Target: the ribonuclease P protein component from an unclassified Desulfotomaculum.

Target sequence: MSSCFRIIKKNREFRWVFRVGRSVSNSSLVLYIRRNKDSSEKRFGFSVGKKVGKAVVRNRVKRLLKEICRVNKEVFPCGNDYVIIARKSAALENYHTLLDKLFLLLKKNQGGRAAGKASLGKTSLGKT

Starting binder, a nanobody numbered sequentially along the chain: EVQLVESGGGLVQAGGSLRLSCVASGIILRLHLIAWYRQPPGNERDWVATIVGELTFYADSVKGRFTVSRDNAKNTLYLQMNSLEPEDTATYYCWDKYNKIWGQGTLVTVSS

Co-folded model of the target and the binder:
């Protein structure tokens, strides 16, 4: 029905996802995922901090990440908020590299969900 | 000129298998974002599967039954369809998201 590509803009919403969402990361990106209330909706937030570079570089990286998600929204399951954080090494990466790395994170989350005990076990597999 | 040509469709009984091919010319498939879609009779095109590099993604309705793969030497994308059901009856297309080009489609009919 409605498969909108919606952008998270409010700082409170970003902080909420960071607080309660689960995350996966690689050298270039961090992906936070949180279940949202509307199982038919998905929303995307993009965070590119100053450590990535000057404004021109940050705007380019953010634009690339937005386009990757827009074009490929079908591969992101509905019912979730997704926040993508660019790390420093993203500054030098092109569309295809960012695409590959983001999709690796999405796949890692799916595998982590299938082995959710082990993934959550990062915090609970500690021998404490 | 960029072309995508699907083949391998046909009539198959429920529970059967088919392998579809999408042969590309004018592009290098590995460097493009290519997806399989299908259009059931009287309906809109639905996403089936996407391959990016070595990563594959599937619609929930086909997960576990369909497998997408690519042969880089033949510049060919495959869709292996197992455990076919009548609801899988559709024209199957490959789609190049970068060039916005569809193939002509190949018809799959699954009978009970």
């Amino acid at each position: 029905m409605s498969s909108c590509f919606r952008i998270i803009k409010k700082n409170r919403e970003f902080r909420w996802v960071f607080r309660v969402g689960r995350s996966v990361s690689n050298s270039s990106l961090v992906l936070y995922i949180r279940r949202n209330k509307d199982s038919s909706e998905k929303r995307f937030g993009f965070s590119v901090g100053k450590k990535v570079g000057k404004a021109v570089v940050r705007n380019r990286v953010k634009r690339l990440l937005k386009e990757i998600c827009r074009v490929n929204k079908e591969v992101f399951p509905c019912g979730n908020d997704y926040v993508i954080i660019a790390r420093k090494s993203a500054a030098l990466e092109n569309y295809h590299t960012l695409l590959d790395k983001l999709f690796l994170l999405l796949k890692k989350n799916q595998g982590g969900r299938a082995a959710g005990k082990a993934s959550l076990g990062k915090t609970s597999l500690g021998k404490t | 000129e960029v072309q995508l040509v699907e083949s391998g469709g046909g009539l198959v009984q429920a529970g059967g298998s088919l392998r579809l091919s999408c042969v590309a010319s004018g592009i290098i498939l590995r460097l493009h974002l290519i997806a399989w879609y299908r259009q059931p009779p009287g309906n809109e095109r639905d996403w089936v599967a996407t391959i990016v590099g070595e990563l594959t993604f599937y619609a929930d309705s086909v997960k576990g039954r369909f497998t997408v793969s690519r042969d880089n030497a033949k510049n060919t994308l495959y869709l292996q369809m197992n455990s076919l059901e009548p609801e899988d009856t559709a024209t199957y297309y490959c789609w190049d998201k970068y060039n916005k080009i569809w193939g002509q489609g190949t018809l799959v009919t699954v009978s009970s």

Every structure and every outcome described here was predicted by a model; none was measured in an experiment.

## Variant 1: positions 57 and 98

This variant put leucine in place of Phe57 and methionine in place of Tyr98. Phe57, in the binder's second binding loop (CDR2), packed against the target's Val75, Phe103, Leu106 and Lys107. Tyr98, in CDR3, lay against the target's Tyr95.

Against the baseline, the pair likely lost on predicted binding. The model settled on no reliable placement for either new residue. Losing the particular nonpolar, aromatic side chain of Phe57 may have contributed, but the two changes were not separated.

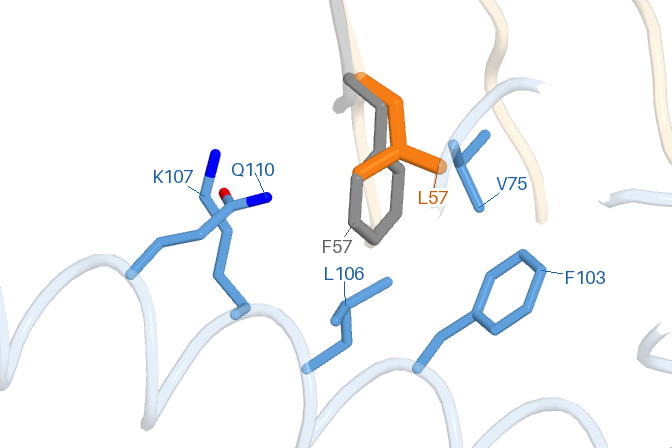
Close-up of leucine (orange) in place of Phe57 (gray), laid onto the earlier design's pose, with target residues including Val75, Phe103 and Leu106 in blue. Only one of the repeated predictions is pictured each time, with dashes for its possible hydrogen bonds; a bond that most other predictions lack is treated as absent in the text.

## Variant 2: positions 52 and 56

Here tyrosine took the place of Val52 and serine the place of Thr56, both in CDR2. Val52 packed on the target's Leu99 and Phe103, while the backbone of Thr56 hydrogen-bonded to Lys107.

The paired change seemed to help predicted binding, and both residues were carried into the baseline. Tyr52 kept the contacts of Val52 and added packing and a hydrogen bond to Asp100. Ser56 kept the backbone bond. The binding pose shifted, bringing the binder's Leu33 onto Phe103, while Lys97 lost a hydrogen bond to Asn72. Tyrosine's larger, partly polar side chain probably suited this mixed surface.

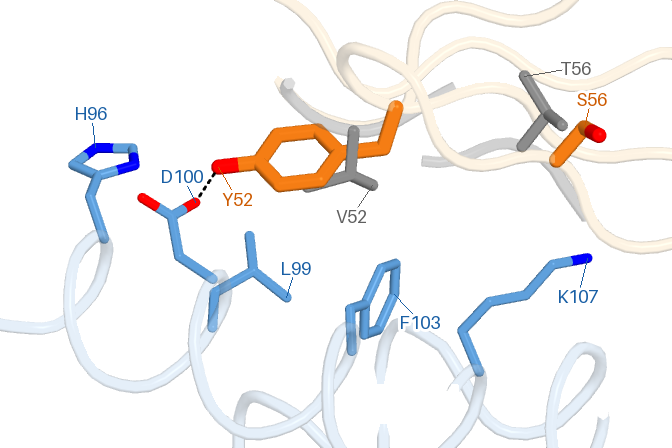
Close-up of tyrosine in place of Val52 and serine in place of Thr56, near target Leu99, Asp100, Phe103 and Lys107.

## Variant 3: positions 57 and 97

This variant carried methionine in place of Phe57 and phenylalanine in place of Lys97. In the baseline, Phe57 packed on Val75, Phe103 and Leu106. Lys97, in CDR3, hydrogen-bonded to the backbone of the target's Val71 and formed a salt bridge with Glu74.

Once this variant was considered, binding was expected to decrease greatly relative to the baseline. Neither new residue had a dependable modelled position. Phenylalanine has no charge with which to replace the salt bridge, a plausible part of the loss.

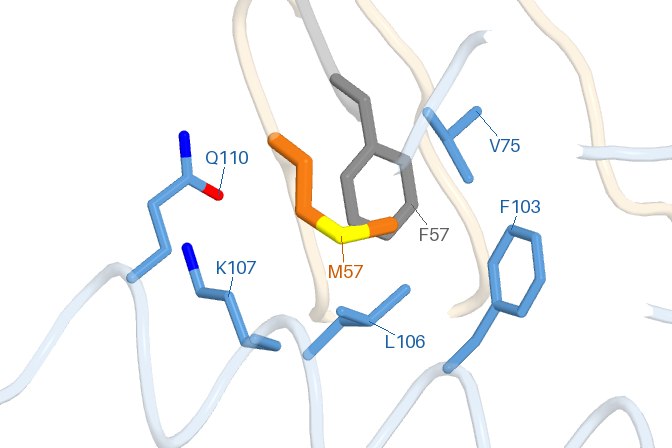
Close-up of methionine in place of Phe57, near target Val75, Phe103 and Leu106.

## Variant 4: positions 55 and 56

Glycine replaced Leu55 and asparagine replaced Ser56. Leu55, in CDR2, packed on the target's Phe103, Leu104 and Lys107; the backbone of Ser56 hydrogen-bonded to Lys107.

Carrying both changes, the binder was predicted to attach with about equal firmness, and the baseline stayed as it was. Gly55 kept only a slight contact with Lys107, and the backbone bond at position 56 moved to Gln110. The pose also shifted, and the binder's Glu54 gained packing and a backbone hydrogen bond to Lys107. These gains may have offset the lost leucine packing.

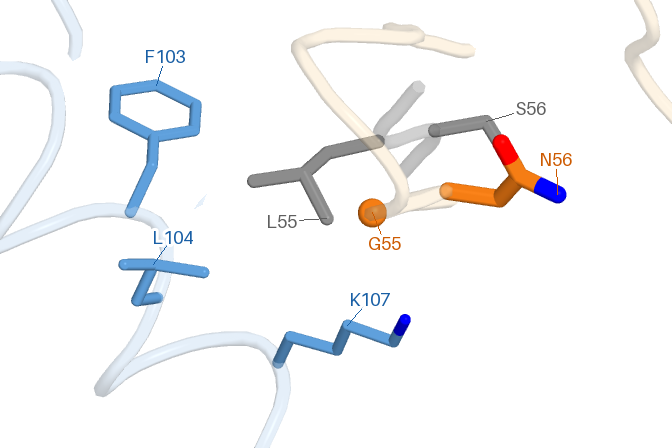
Close-up of glycine in place of Leu55 and asparagine in place of Ser56, near target Phe103, Leu104 and Lys107.

## Variant 5: positions 56 and 57

Tyrosine was placed at both Ser56 and Phe57. Ser56 offered its backbone bond to Lys107, and Phe57 its packing on Val75, Phe103 and Leu106.

Against the baseline, this pair likely lost heavily on predicted binding. No trustworthy contacts emerged for either tyrosine. At position 57, tyrosine keeps an aromatic ring but adds a polar hydroxyl, which may be unwelcome beside nonpolar target residues.

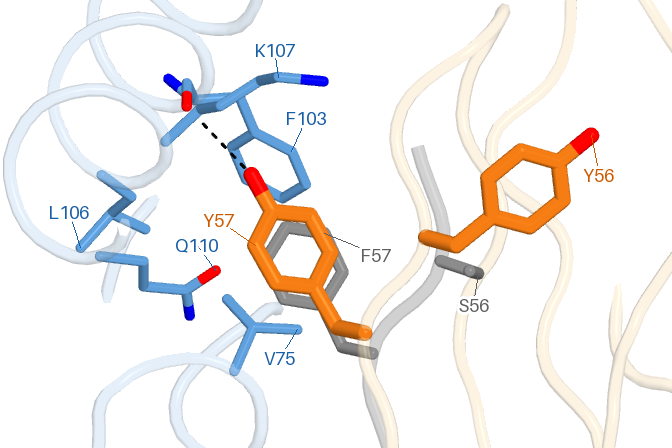
Close-up of tyrosine in place of Phe57 and of Ser56, near target Val75, Phe103, Leu106 and Lys107.

## Variant 6: positions 50 and 57

Isoleucine stood in place of Thr50 and tryptophan in place of Phe57. Thr50, also in CDR2, packed on the target's Val75, a residue that Phe57 touched as well.

The two changes together seemed to hurt predicted binding badly. The model could not place either residue with confidence. Both replacements are bulkier than the originals, so crowding near Val75 is possible, though unproven.

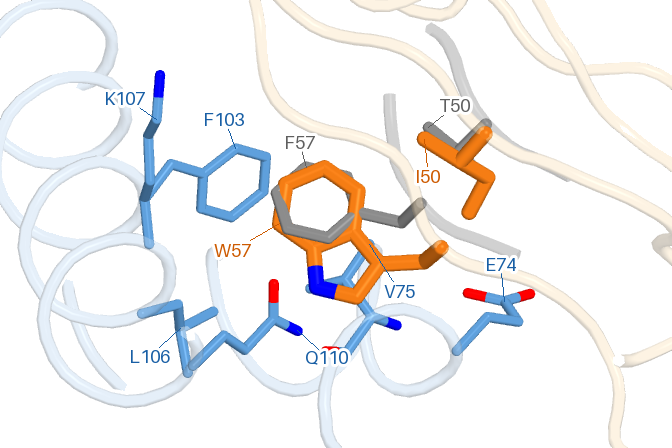
Close-up of tryptophan in place of Phe57 and isoleucine in place of Thr50, near target Val75, Phe103 and Leu106.

## Variant 7: positions 33 and 52

Valine replaced both Leu33 and Tyr52. Leu33, in CDR1, packed on the target's Leu99 and Phe103. Tyr52 packed on Leu99, Asp100 and Phe103 and hydrogen-bonded to Asp100.

Once this variant was considered, binding was expected to decrease relative to the baseline. Val33 touched only Leu99, and Val52 only Phe103. Lys97 gained packing on Asn72 but lost its salt bridge with Glu74. Valine is smaller than either original and cannot replace tyrosine's hydrogen bond, which probably mattered.

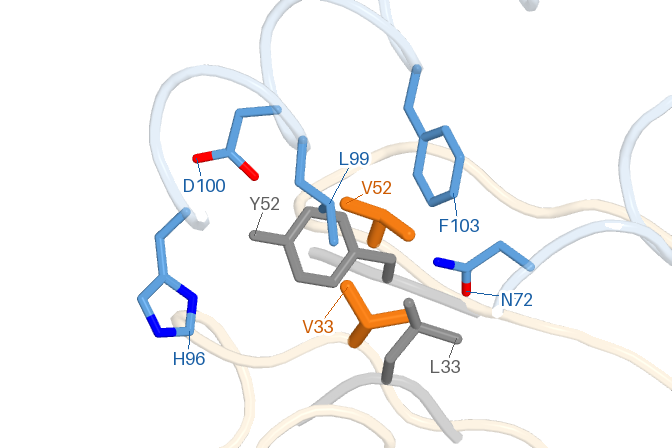
Close-up of valine in place of Tyr52 and of Leu33, near target Leu99, Asp100 and Phe103.

## Variant 8: positions 52 and 56

Valine again replaced Tyr52, now with phenylalanine in place of Ser56. At stake were the Tyr52 contacts with Leu99, Asp100 and Phe103, and the Ser56 backbone bond to Lys107.

Carrying these changes, the binder was predicted to attach far less firmly. Neither residue's new contacts could be read reliably. Loss of the tyrosine's hydrogen bond may have contributed, but the effect of Phe56 cannot be told apart from it.

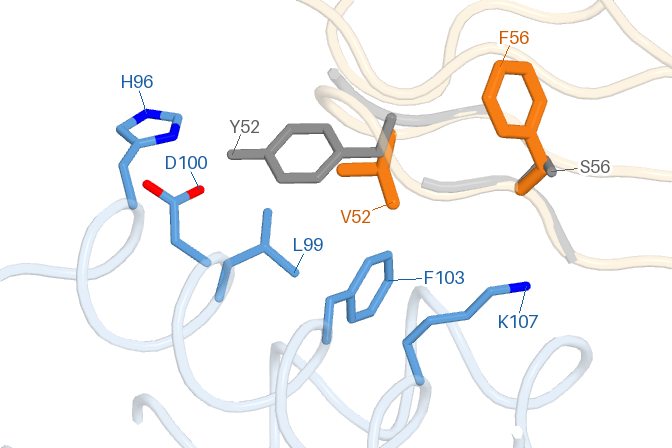
Close-up of valine in place of Tyr52 and phenylalanine in place of Ser56, laid onto the earlier design's pose, near target Leu99, Asp100 and Phe103.

## Variant 9: positions 33 and 52

Proline took the place of Leu33 and valine that of Tyr52. The baseline residues shared packing on Leu99 and Phe103, and Tyr52 also held Asp100.

Against the baseline, this pair likely lost on predicted binding. Pro33 kept only Leu99; Val52 kept Leu99 and Phe103 but not Asp100. The pose shifted, and Lys97 lost both its bond to the Val71 backbone and its salt bridge with Glu74. The loss of these polar contacts offers a likely explanation.

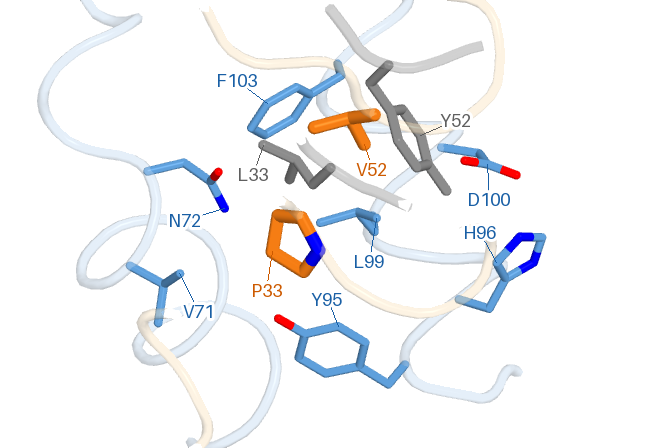
Close-up of valine in place of Tyr52 and proline in place of Leu33, near target Val71, Leu99, Asp100 and Phe103.

## Variant 10: position 57

Methionine in place of Phe57 was the only change, testing the packing on Val75, Phe103 and Leu106 by itself.

The change seemed to hurt predicted binding badly. Met57 had no well-defined modelled contacts. Because nothing else differed, the loss belongs to this substitution: a nonpolar side chain alone did not suffice, perhaps because methionine lacks an aromatic ring.

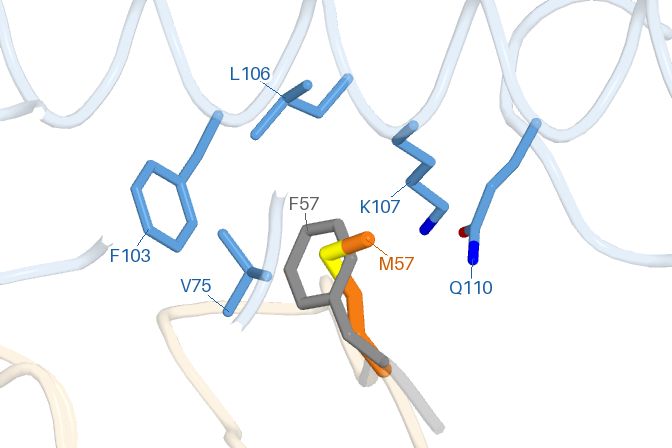
Close-up of methionine in place of Phe57, near target Val75, Phe103 and Leu106.

## Variant 11: positions 57 and 97

Leucine replaced Phe57 and arginine replaced Lys97. Lys97 still supplied the bond to the Val71 backbone and the salt bridge with Glu74.

Once this variant was considered, binding was expected to decrease greatly relative to the baseline. The model gave no firm position for either residue. Arginine preserves the positive charge, so charge loss cannot explain the result; the missing aromatic ring at position 57 may.

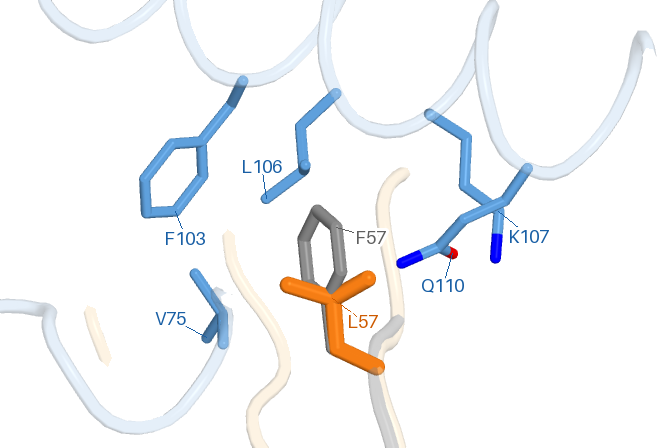
Close-up of leucine in place of Phe57, laid onto the earlier design's pose, near target Val75, Phe103 and Leu106.

## Variant 12: positions 56 and 57

Methionine replaced Ser56 and serine replaced Phe57, affecting the backbone bond to Lys107 and the neighboring nonpolar packing.

Carrying the pair, the binder was predicted to attach far less firmly. Neither placement was reliable. Serine is small and polar, a poor substitute for phenylalanine against Val75, Phe103 and Leu106, although Met56 may also have contributed.

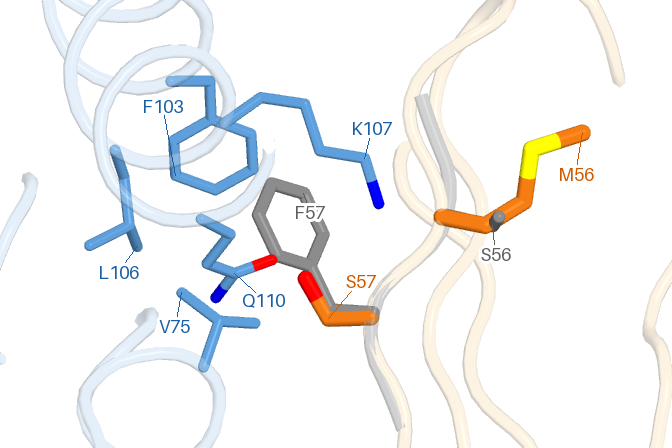
Close-up of serine in place of Phe57 and methionine in place of Ser56, laid onto the earlier design's pose, near target Val75, Phe103 and Leu106.

## Variant 13: position 52

Histidine alone replaced Tyr52, which packed on Leu99, Asp100 and Phe103 and hydrogen-bonded to Asp100.

Against the baseline, the change likely tied on predicted binding, so Tyr52 stayed. His52 retained packing on Leu99 and Phe103 and the hydrogen bond to Asp100, despite a shift in pose. Histidine is also aromatic and able to hydrogen-bond, which probably explains the similarity.

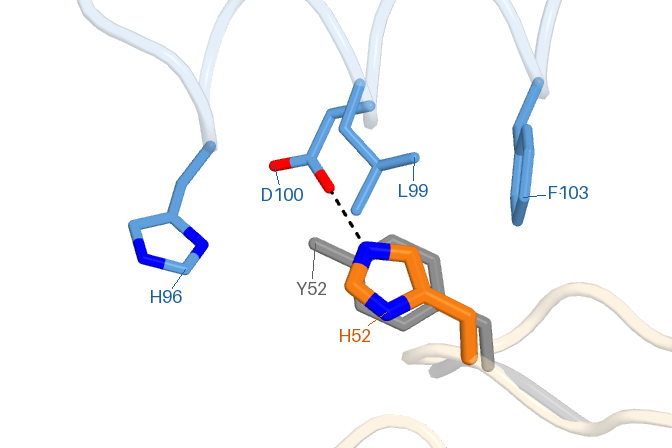
Close-up of histidine in place of Tyr52, near target Leu99, Asp100 and Phe103.

## Variant 14: position 33

Methionine alone replaced Leu33, which packed on Leu99 and Phe103.

The change seemed to help predicted binding, and Met33 joined the baseline. It touched the same two target residues, while Tyr37 lost its hydrogen bond to Glu74 and Thr50 its packing on Val75. The listed contacts therefore do not explain the gain.

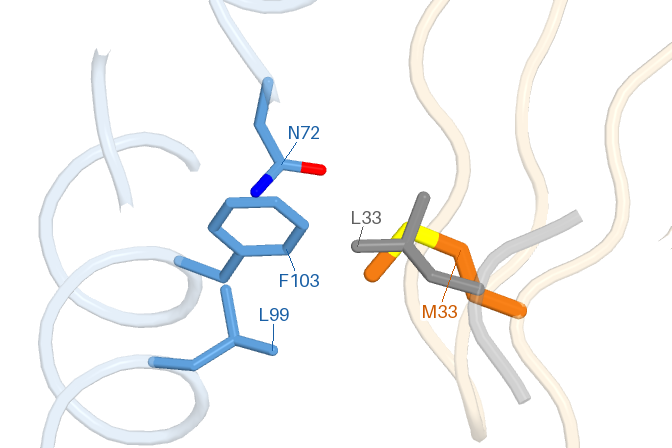
Close-up of methionine in place of Leu33, near target Leu99 and Phe103.

## Variant 15: position 55

Histidine alone replaced Leu55, which packed on Phe103, Leu104 and Lys107.

Once this variant was considered, binding was expected to decrease greatly relative to the baseline. His55 still packed on Phe103 and Leu104 and hydrogen-bonded to Asp100, but lost Lys107. The pose shifted, and Tyr52 lost its own bond to Asp100. The more polar histidine may suit this spot poorly, though the contacts do not fully account for so large a loss.

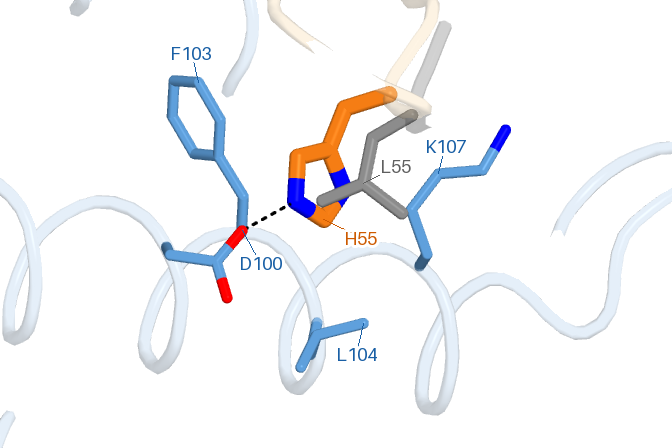
Close-up of histidine in place of Leu55, near target Asp100, Phe103, Leu104 and Lys107.

## Variant 16: positions 53 and 98

Arginine replaced Gly53 in CDR2, and tryptophan replaced Tyr98 in CDR3. Gly53 had no stable target contact; Tyr98 only grazed His96.

Carrying both changes, the binder was predicted to attach more firmly, and both entered the baseline. Arg53 packed on Asp100 and formed a salt bridge with it. Trp98 packed on His96 and Leu99, and Lys97 regained a hydrogen bond to Asn72. Opposite charges at Arg53 and a larger aromatic surface at Trp98 are likely reasons, but their shares are unknown.

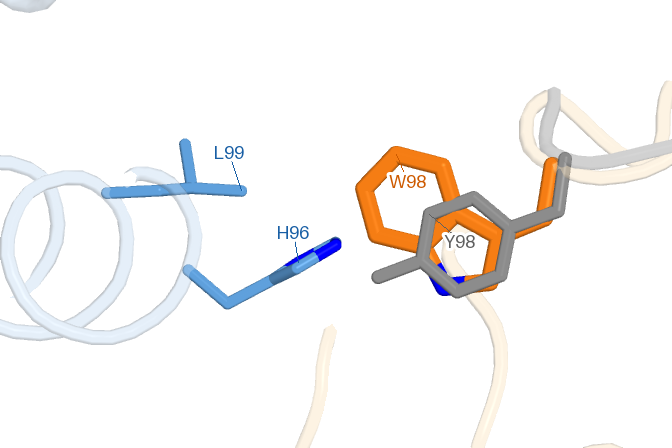
Close-up of tryptophan in place of Tyr98, near target His96 and Leu99.

## Variant 17: positions 57 and 97

Arginine replaced Phe57 and isoleucine replaced Lys97. Phe57 packed on Val75, Phe103 and Leu106; Lys97 contacted Val71, Asn72 and Glu74, including the salt bridge.

Against the baseline, the pair likely lost heavily on predicted binding. Neither new side chain was placed dependably. The variant put a charge where nonpolar packing had been and removed one that faced Glu74, a probable double penalty.

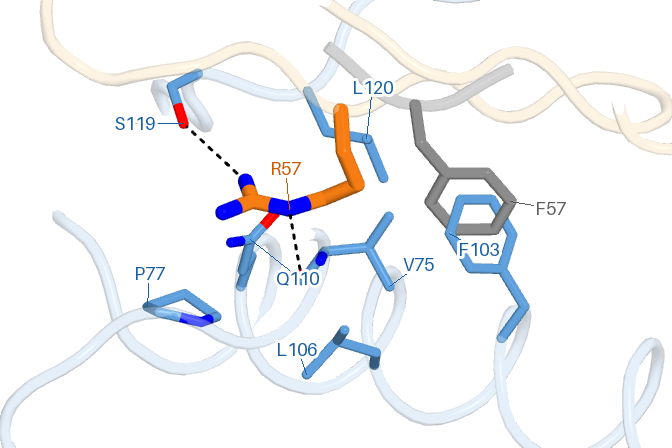
Close-up of arginine in place of Phe57, near target Val75, Phe103 and Leu106.

## Variant 18: positions 52 and 53

Lysine replaced Tyr52 and alanine replaced Arg53. Both original residues engaged Asp100, Tyr52 through a hydrogen bond and Arg53 through a salt bridge; Tyr52 also packed on Leu99 and Phe103.

The two changes together seemed to hurt predicted binding. Lys52 formed a salt bridge with Asp100 and packed on Leu99, but lost Phe103; Ala53 made no lasting contact. One charged contact probably did not make up for the lost packing and the second polar contact.

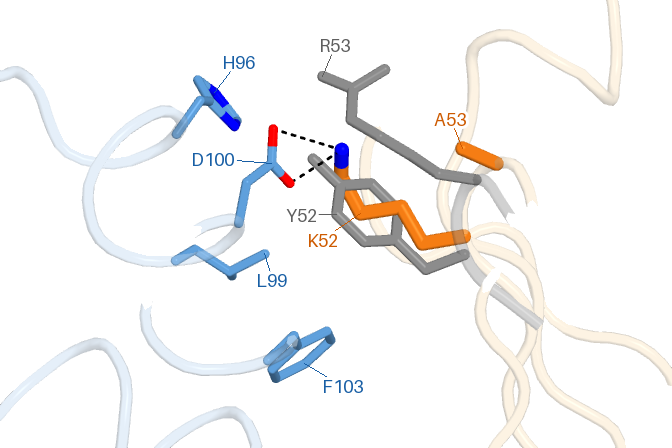
Close-up of lysine in place of Tyr52 and alanine in place of Arg53, near target Leu99, Asp100 and Phe103.

## The best design

The best design overall was the baseline reached with Variant 16, carrying Met33, Tyr52, Arg53, Ser56 and Trp98. Its binding was predicted to be far stronger than the starting design's, with moderate confidence in the modelled interface.

Final binder sequence: EVQLVESGGGLVQAGGSLRLSCVASGIILRLHMIAWYRQPPGNERDWVATIYRELSFYADSVKGRFTVSRDNAKNTLYLQMNSLEPEDTATYYCWDKWNKIWGQGTLVTVSS

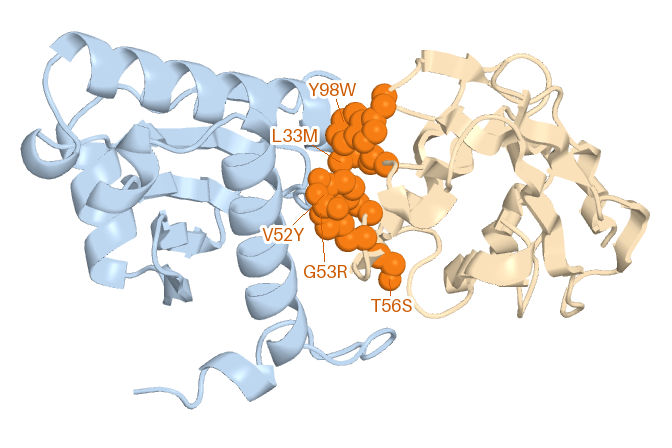
The whole final complex, with the target in pale blue, the binder in pale orange and the side chains that differ from the start as orange spheres.

## What this target wants from a binder

The predictions favor phenylalanine at position 57, against Val75, Phe103 and Leu106. Every replacement tried there lost, although only methionine was tested alone.

At position 52, they favor an aromatic residue that can hydrogen-bond to Asp100: tyrosine or histidine. Valine and lysine appeared only in losing pairs. Arginine at 53 and tryptophan at 98 are favored together, offering charge to Asp100 and aromatic packing to His96 and Leu99.

Methionine is favored at position 33. At 55, leucine is a sound choice and histidine one to avoid; glycine tied, but only alongside asparagine at 56. Position 56 works mainly through its backbone, and small serine served well, while tyrosine, phenylalanine and methionine there appeared only in losing pairs.

Lysine at 97 is worth keeping for its contacts with Val71, Asn72 and Glu74, though its replacements were never tested apart from changes at 57. Trp47, which packs on Glu74 and Val75, was never varied. Lys63 sits near the target's Arg113, a like-charge pairing that might be worth relieving but remains untested.